# Shaping a nanobody against prophage Lp2 protein 24

The target is prophage Lp2 protein 24, from Lactobacillaceae. The binding site spans a helical face, the N-terminal strand and nearby loop residues.

Target sequence: MEKVTLGLTVLKPLTLNKYIEAERKNKFIAAKLKKQGTLYARSIFLQAMVDGVAFNWPCKLKFDWYLPDKRIDPDNWAFTQKFIFDGMQKAITHRRPFLDNDNFKNINGFDHDFYIDKAEPRVEIYEIEART

Starting nanobody (VHH): QWQLVESGGGLVQAGGSLRLSCTASGFTFRIGAMGWYRQTAGNEREWVAFILADGTTLYADSVKGRFTISRDNAKNTVYLQMNSLKPEDTAVYYCAALVRIYRGRYVIYYEYWGQGTPVTVSS

Here is the predicted structure of the unmutated complex.
Amino acid sequence: MEKVTLGLTVLKPLTLNKYIEAERKNKFIAAKLKKQGTLYARSIFLQAMVDGVAFNWPCKLKFDWYLPDKRIDPDNWAFTQKFIFDGMQKAITHRRPFLDNDNFKNINGFDHDFYIDKAEPRVEIYEIEART
Amino acid sequence: QWQLVESGGGLVQAGGSLRLSCTASGFTFRIGAMGWYRQTAGNEREWVAFILADGTTLYADSVKGRFTISRDNAKNTVYLQMNSLKPEDTAVYYCAALVRIYRGRYVIYYEYWGQGTPVTVSS
């Protein structure tokens, strides 16, 4: 059982162009949005850890995005993985994080696919085997 | 089908307190985290607090020390005790539940939302 899902509501204002606009307009608003997204992701990965979910690091990660519409480009959504990784690293139980460090030693690659699902907007994240 | 029923919203003076509650009904197995978001007019929904199935609590910085989240797993109910309320806490508060859904060999955590309960904090 290796798939973790995040809703898109807290991630939407952290999409690339929105985040850049927020930073340029008011750095305190952007910092609040970043903290909100990171704490949300942390809560999701903490709950996943309680349920016995773990990824076998090092690995390649798959992101399946189910977007509510086509108004925000895929690369802008994919940018939010930065805050998802921050959340993974801050999700700590028994002094062990879900992800120790988001470096090349642990993460061998990312694949992103994009779909439309207006009813259930989400991103599904799971490990896939790294290249040998 | 899942249903989230919220209560406890209302009008309160600054410095006052309110207690929100939210009960999940329908299928009760596989509920994970429960919590609260809030939304003011013209703004994105703000994450407020979550409580995990094991009782671990998580708070946004803006509410730490003033709000306390708790849950009753036997009743599938989450509570938000809001103390020292400020006018900026005025919002519609939405209950959320992270529901575990099995799709073949995958566990999917789907986030379910209530309809919201309005809270107004007057000066």

Every structure and change in binding described here comes from computation, not experiment. Numbering is sequential along each chain and follows no antibody scheme. Substitutions are always in the binder, and each design is compared with its parent, the best design so far.

## CDR3 and the target's strand

What does p.Tyr110Arg + p.Glu111Val do in CDR3, where Tyr110 grazes target Glu120 and Glu111 rests against target Tyr40? The design ranks worse. Its pose is uncertain, so contacts cannot tell us which substitution is responsible.

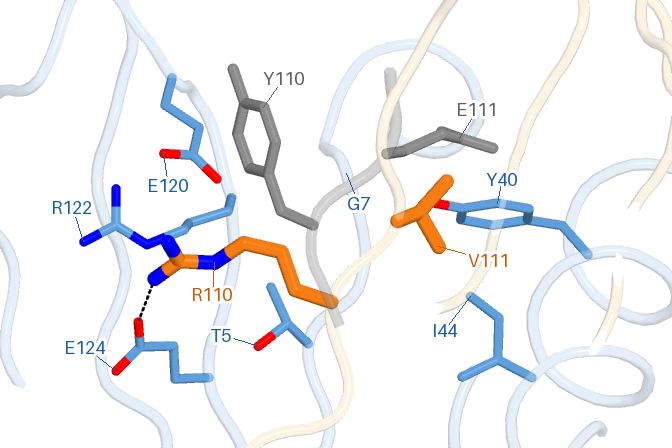
The p.Tyr110Arg + p.Glu111Val pair near target Tyr40 and Glu120, with old side chains gray, new ones orange and target residues blue. The close-ups each come from a single predicted structure, whose polar contacts are dashed; the text follows the consensus of the predictions, so the two can differ.

What about p.Val107Ser, at a CDR3 residue that leans on target Met1? Predicted affinity rises, and this design becomes the parent. Ser107 hydrogen-bonds to target Glu2 and pairs backbones with target Lys3, while binder Arg100 gains a salt bridge to Glu2. A small polar side chain seems to suit this charged strand.

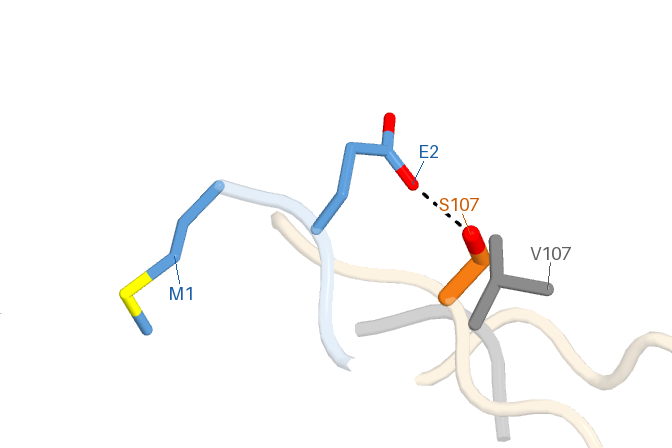
The p.Val107Ser substitution beside target Met1 and Glu2.

## CDR2, CDR3 and the helical face

Binder Phe50 lies against target Ser43, while Arg100 bonds to target Glu2 and the backbone of target Asp51. How does p.Phe50Trp + p.Arg100Lys fare? It is predicted to be harmful. No reliable pose emerges; the larger ring may crowd the helix, but this pair does not isolate it.

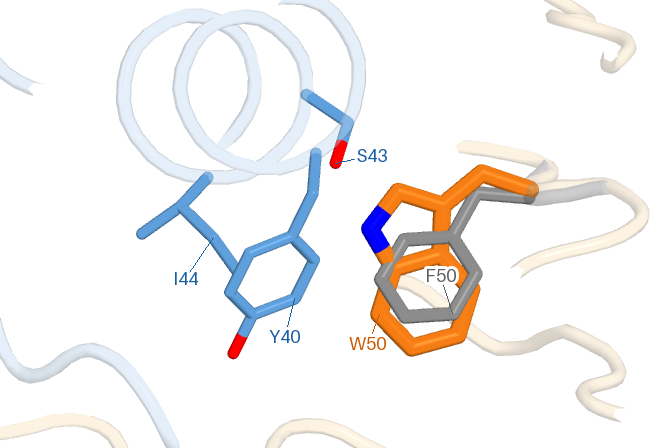
The p.Phe50Trp substitution laid onto the parent's pose, near target Tyr40, Ser43 and Ile44.

Ala53 in CDR2 hydrogen-bonds through its backbone to target Gln47. What follows from p.Ala53Gly? Predicted affinity holds level, and the parent stays. The bond survives, presumably because it needs no side chain, and binder Tyr109 picks up a contact with target Val53.

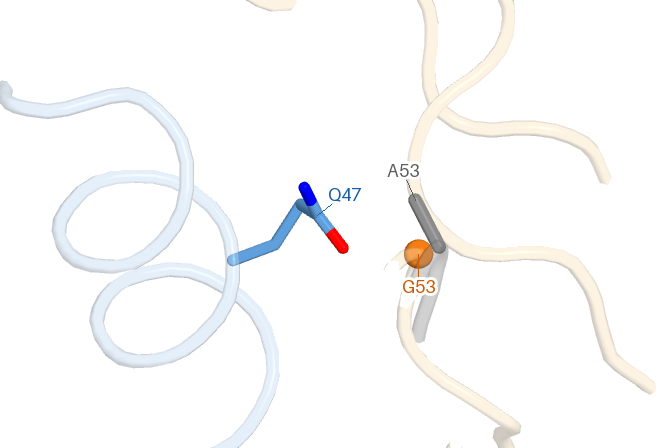
The p.Ala53Gly substitution beside target Gln47.

Binder Tyr109 touches target Ala48 and Asp51, hydrogen-bonds to the latter, and uses its backbone to bond to target Thr5. What if it changes along with Phe50, the neighbor of target Ser43, in p.Phe50Leu + p.Tyr109Arg? Predicted affinity falls steeply. The binder cannot be placed with confidence, and the loss of either aromatic ring could contribute.

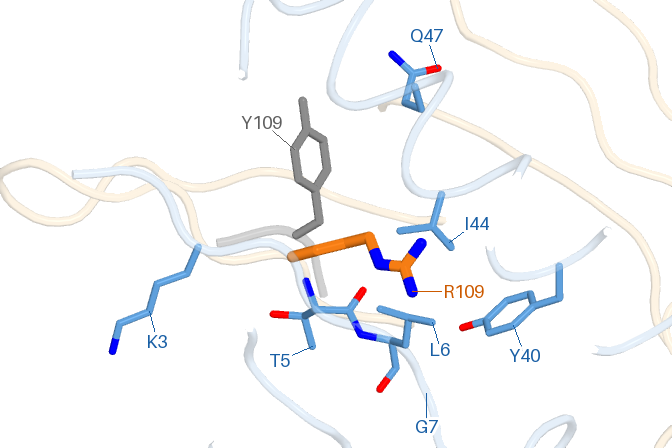
The p.Tyr109Arg substitution laid onto the parent's pose, near target Thr5, Ile44 and Gln47.

Binder Leu58 covers target Ser43 and Leu46, and Tyr106 meets target Met1 and Lys3. Where does p.Leu58Phe + p.Tyr106Leu rank? Below the parent. Leu106 keeps both partners, but Phe58 trades target Ser43 for Arg42, and binder Asp54 loses target Val50. The ring may displace CDR2, although neither substitution is tested alone.

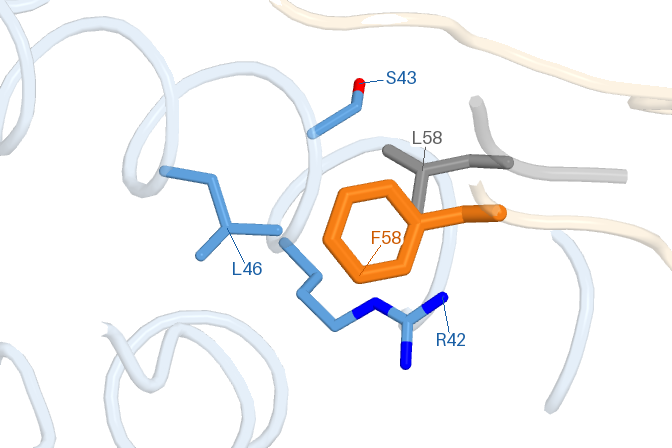
The p.Leu58Phe substitution among target Arg42, Ser43 and Leu46.

Arg105 in CDR3 only brushes target Met1. Does p.Arg105Tyr matter? It is predicted to be harmless, but brings no gain and is not kept. Tyr105 is just as peripheral, which probably explains the tie despite some shuffling of contacts elsewhere.

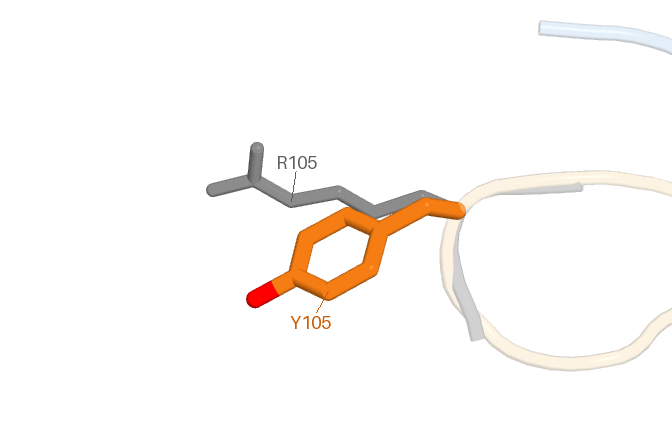
The p.Arg105Tyr substitution, with no target residue close enough to draw.

Binder Tyr59 skims target Leu39, and Ser107 bonds to target Glu2 and Lys3. What should we expect of p.Tyr59Leu + p.Ser107Glu? It ranks far worse and yields no dependable pose. Repulsion between the new glutamate and target Glu2 is plausible, but Leu59 may share the blame.

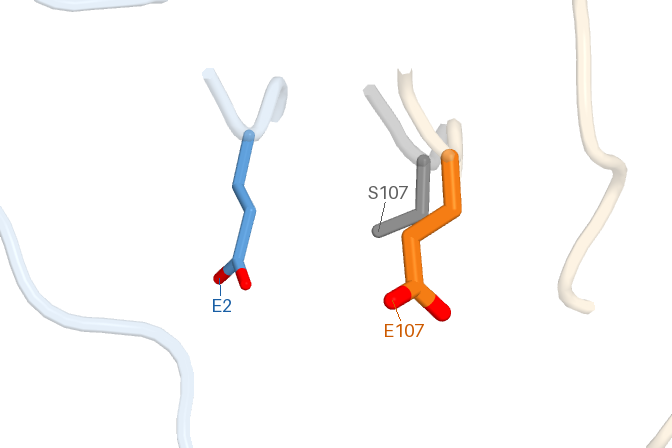
The p.Ser107Glu substitution beside target Glu2.

In the parent, Leu52 sits against target Leu46 and Gln47, and Tyr110 against target Glu120 and Arg122. How does p.Leu52Asp + p.Tyr110Lys compare? It is predicted to be very harmful. The pose is unresolved, though pressing a carboxylate against a hydrophobic side chain would likely be costly.

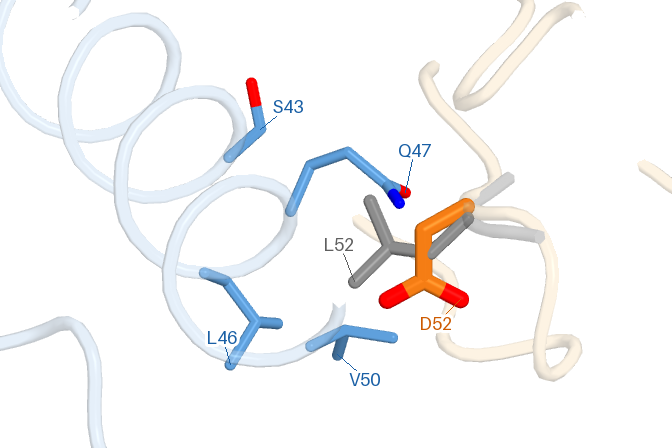
The p.Leu52Asp substitution near target Leu46, Gln47 and Val50.

What happens when p.Phe50Thr alone replaces the ring lying on target Ser43? Predicted affinity falls. Threonine scarcely reaches that serine, and framework contacts with target Thr9, Lys35 and Gln36 drop away. Since the designs carrying tryptophan or leucine here also rank worse, phenylalanine may offer the most suitable size and shape.

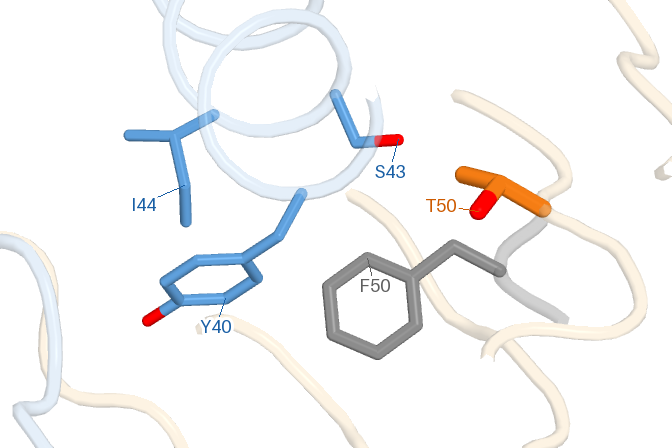
The p.Phe50Thr substitution near target Tyr40, Ser43 and Ile44.

## CDR3 and its polar surroundings

And p.Tyr110Lys by itself, replacing the ring against target Glu120 and Arg122? Predicted affinity rises sharply, making this the new parent. Lys110 forms a salt bridge with target Glu120, the likely source of the gain, and binder Trp47 adds a contact with target Tyr40.

This points to Asp52 as the liability in the earlier pair. The Arg110 design also offers a positive charge, so its poorer rank may reflect either the accompanying Val111 or arginine's different shape.

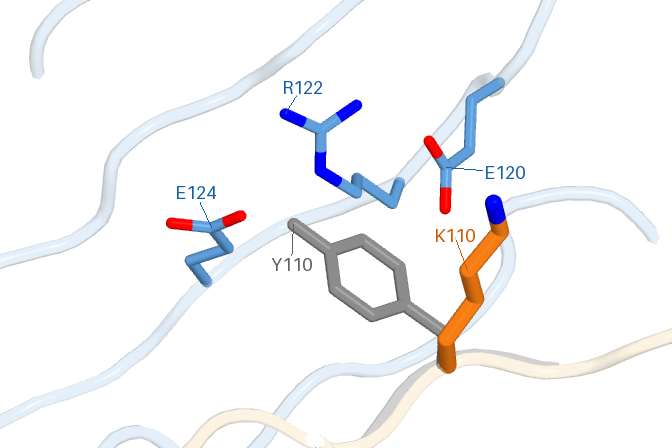
The p.Tyr110Lys substitution near target Glu120, Arg122 and Glu124.

Binder Leu98 contacts target Ile44 and Gln47, and Ile108 contacts target Lys3. What does p.Leu98Ile + p.Ile108Thr bring? The design ranks about the same and is set aside. Both positions keep their partners, and Thr108 adds hydrogen bonds to target Thr5 and the Lys3 backbone. Binder Arg100, however, loses its bond to target Asp51, so gains and losses may cancel.

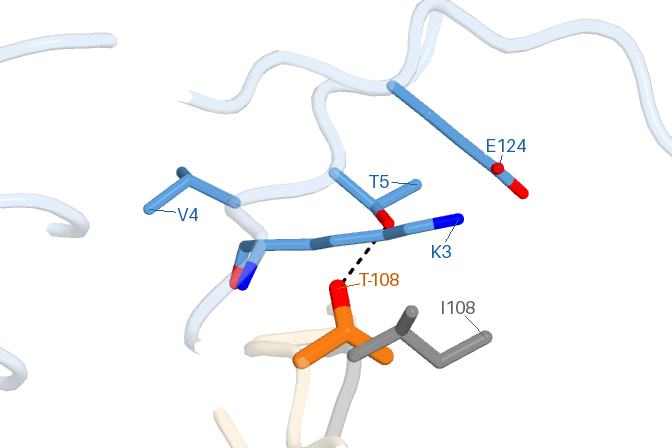
The p.Ile108Thr substitution near target Lys3, Val4 and Thr5.

Binder Arg100 forms a salt bridge with target Glu2 and bonds to the backbone of target Asp51. What does p.Arg100Leu do? It is predicted to be harmful. Leu100 touches target Val53 instead, and binder Ser107 loses its bond to Glu2. An uncharged, oily side chain seems a poor match for this acidic patch.

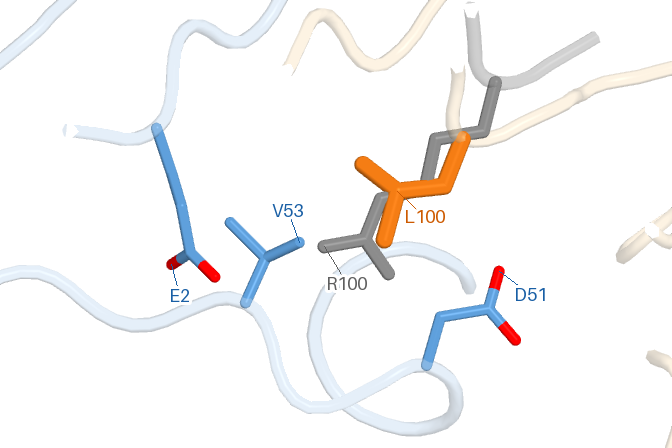
The p.Arg100Leu substitution near target Glu2, Asp51 and Val53.

How about p.Arg100Lys, starting from those same contacts? Predicted affinity is essentially unchanged, and arginine stays. Lys100 has no stable partner, but binder Arg30 and Arg103 gain salt bridges to target Asp51 and Glu120, respectively, as some helix contacts lapse. Taken with leucine, this suggests that positive charge matters more here than one particular bond. It also casts suspicion on Trp50 in the earlier pair.

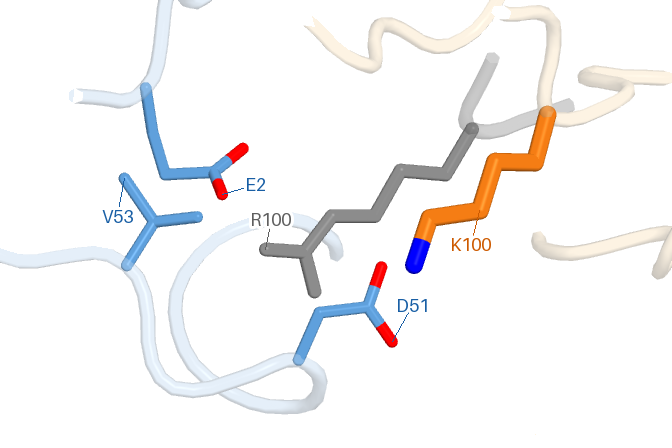
The p.Arg100Lys substitution near target Glu2, Asp51 and Val53.

Binder Tyr109 now nestles against target Ala48, Asp51 and Val53, with hydrogen bonds to target Thr5 and Asp51. What is the effect of removing its hydroxyl with p.Tyr109Phe? The design ranks worse. Phe109 keeps the backbone bond to Thr5 but loses the Asp51 bond and the Val53 contact, and binder Trp47 also sheds contacts. The hydroxyl probably helps anchor the ring.

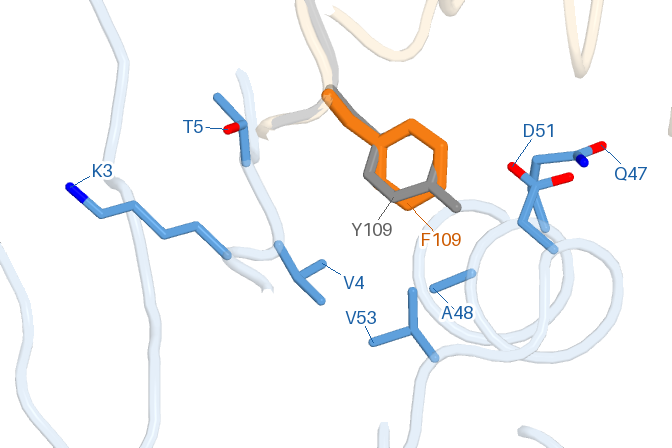
The p.Tyr109Phe substitution near target Thr5, Ala48, Asp51 and Val53.

## Around target Gln47 and the N-terminus

Binder Ala53 bonds through its backbone to target Gln47, and Tyr106 rests on target Met1 and Lys3. What comes of p.Ala53Ser + p.Tyr106Gln? The pair is predicted to be helpful and is carried forward. Ser53 adds a side-chain hydrogen bond to Gln47, which neither alanine nor glycine can offer. Gln106 retains only Met1, and binder Tyr37 gains target Tyr40. This design alone cannot apportion the credit.

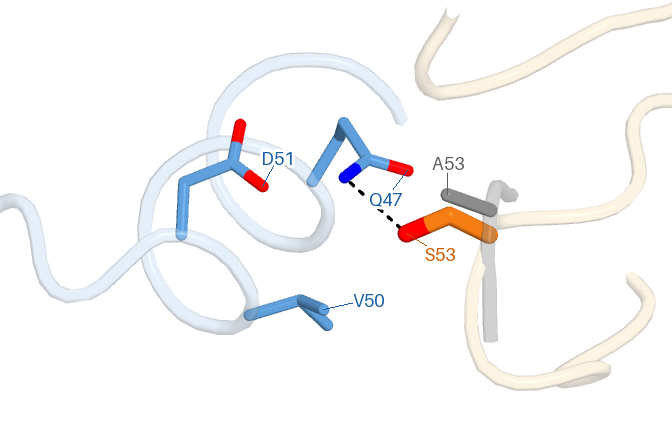
The p.Ala53Ser substitution near target Gln47, Val50 and Asp51.

What if p.Gln106Tyr restores the ring at the position touching target Met1? The ranking hardly moves, so Gln106 stays. Tyr106 regains target Lys3 to no evident advantage. Because either residue serves here, Ser53 probably accounts for the preceding gain.

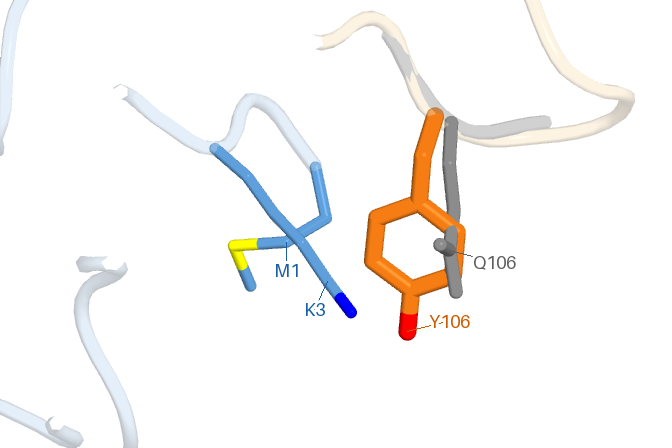
The p.Gln106Tyr substitution beside target Met1 and Lys3.

## The whole interface

The best design overall carries p.Ala53Ser + p.Tyr106Gln + p.Val107Ser + p.Tyr110Lys. It ranks far better than the start, and its interface is predicted with confidence.

Final sequence: QWQLVESGGGLVQAGGSLRLSCTASGFTFRIGAMGWYRQTAGNEREWVAFILSDGTTLYADSVKGRFTISRDNAKNTVYLQMNSLKPEDTAVYYCAALVRIYRGRQSIYKEYWGQGTPVTVSS

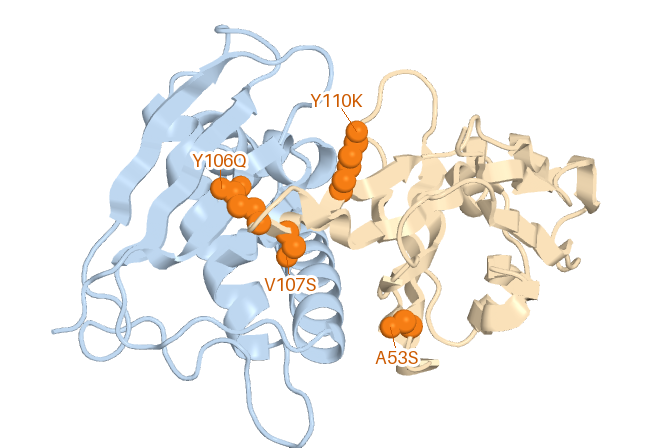
The final complex, with the target pale blue, the binder pale orange and side chains that differ from the start as orange spheres.

So what does this target want? In CDR3, the predictions favor partners for its acidic residues: above all Lys110 for target Glu120, along with Ser107 for target Glu2, Tyr109 with its hydroxyl for target Asp51, and a positive charge at binder position 100.

Along the helical face, they favor binder Phe50, probably leucines at 52 and 58, and a serine at 53 to bond with target Gln47. The modelled framework extends this surface through Trp47 and through salt bridges from Glu46 and Asp61 to target Lys32 and Lys35, though none of these is varied. Binder positions 105 and 106 appear tolerant, as do 98 and 108 for the pair tried.

The predictions argue against shrinking binder Phe50, making position 100 hydrophobic or removing the Tyr109 hydroxyl. Less certainly, since the evidence comes from paired substitutions, they also discourage acidic side chains at 52 and 107 and extra bulk at 50 and 58.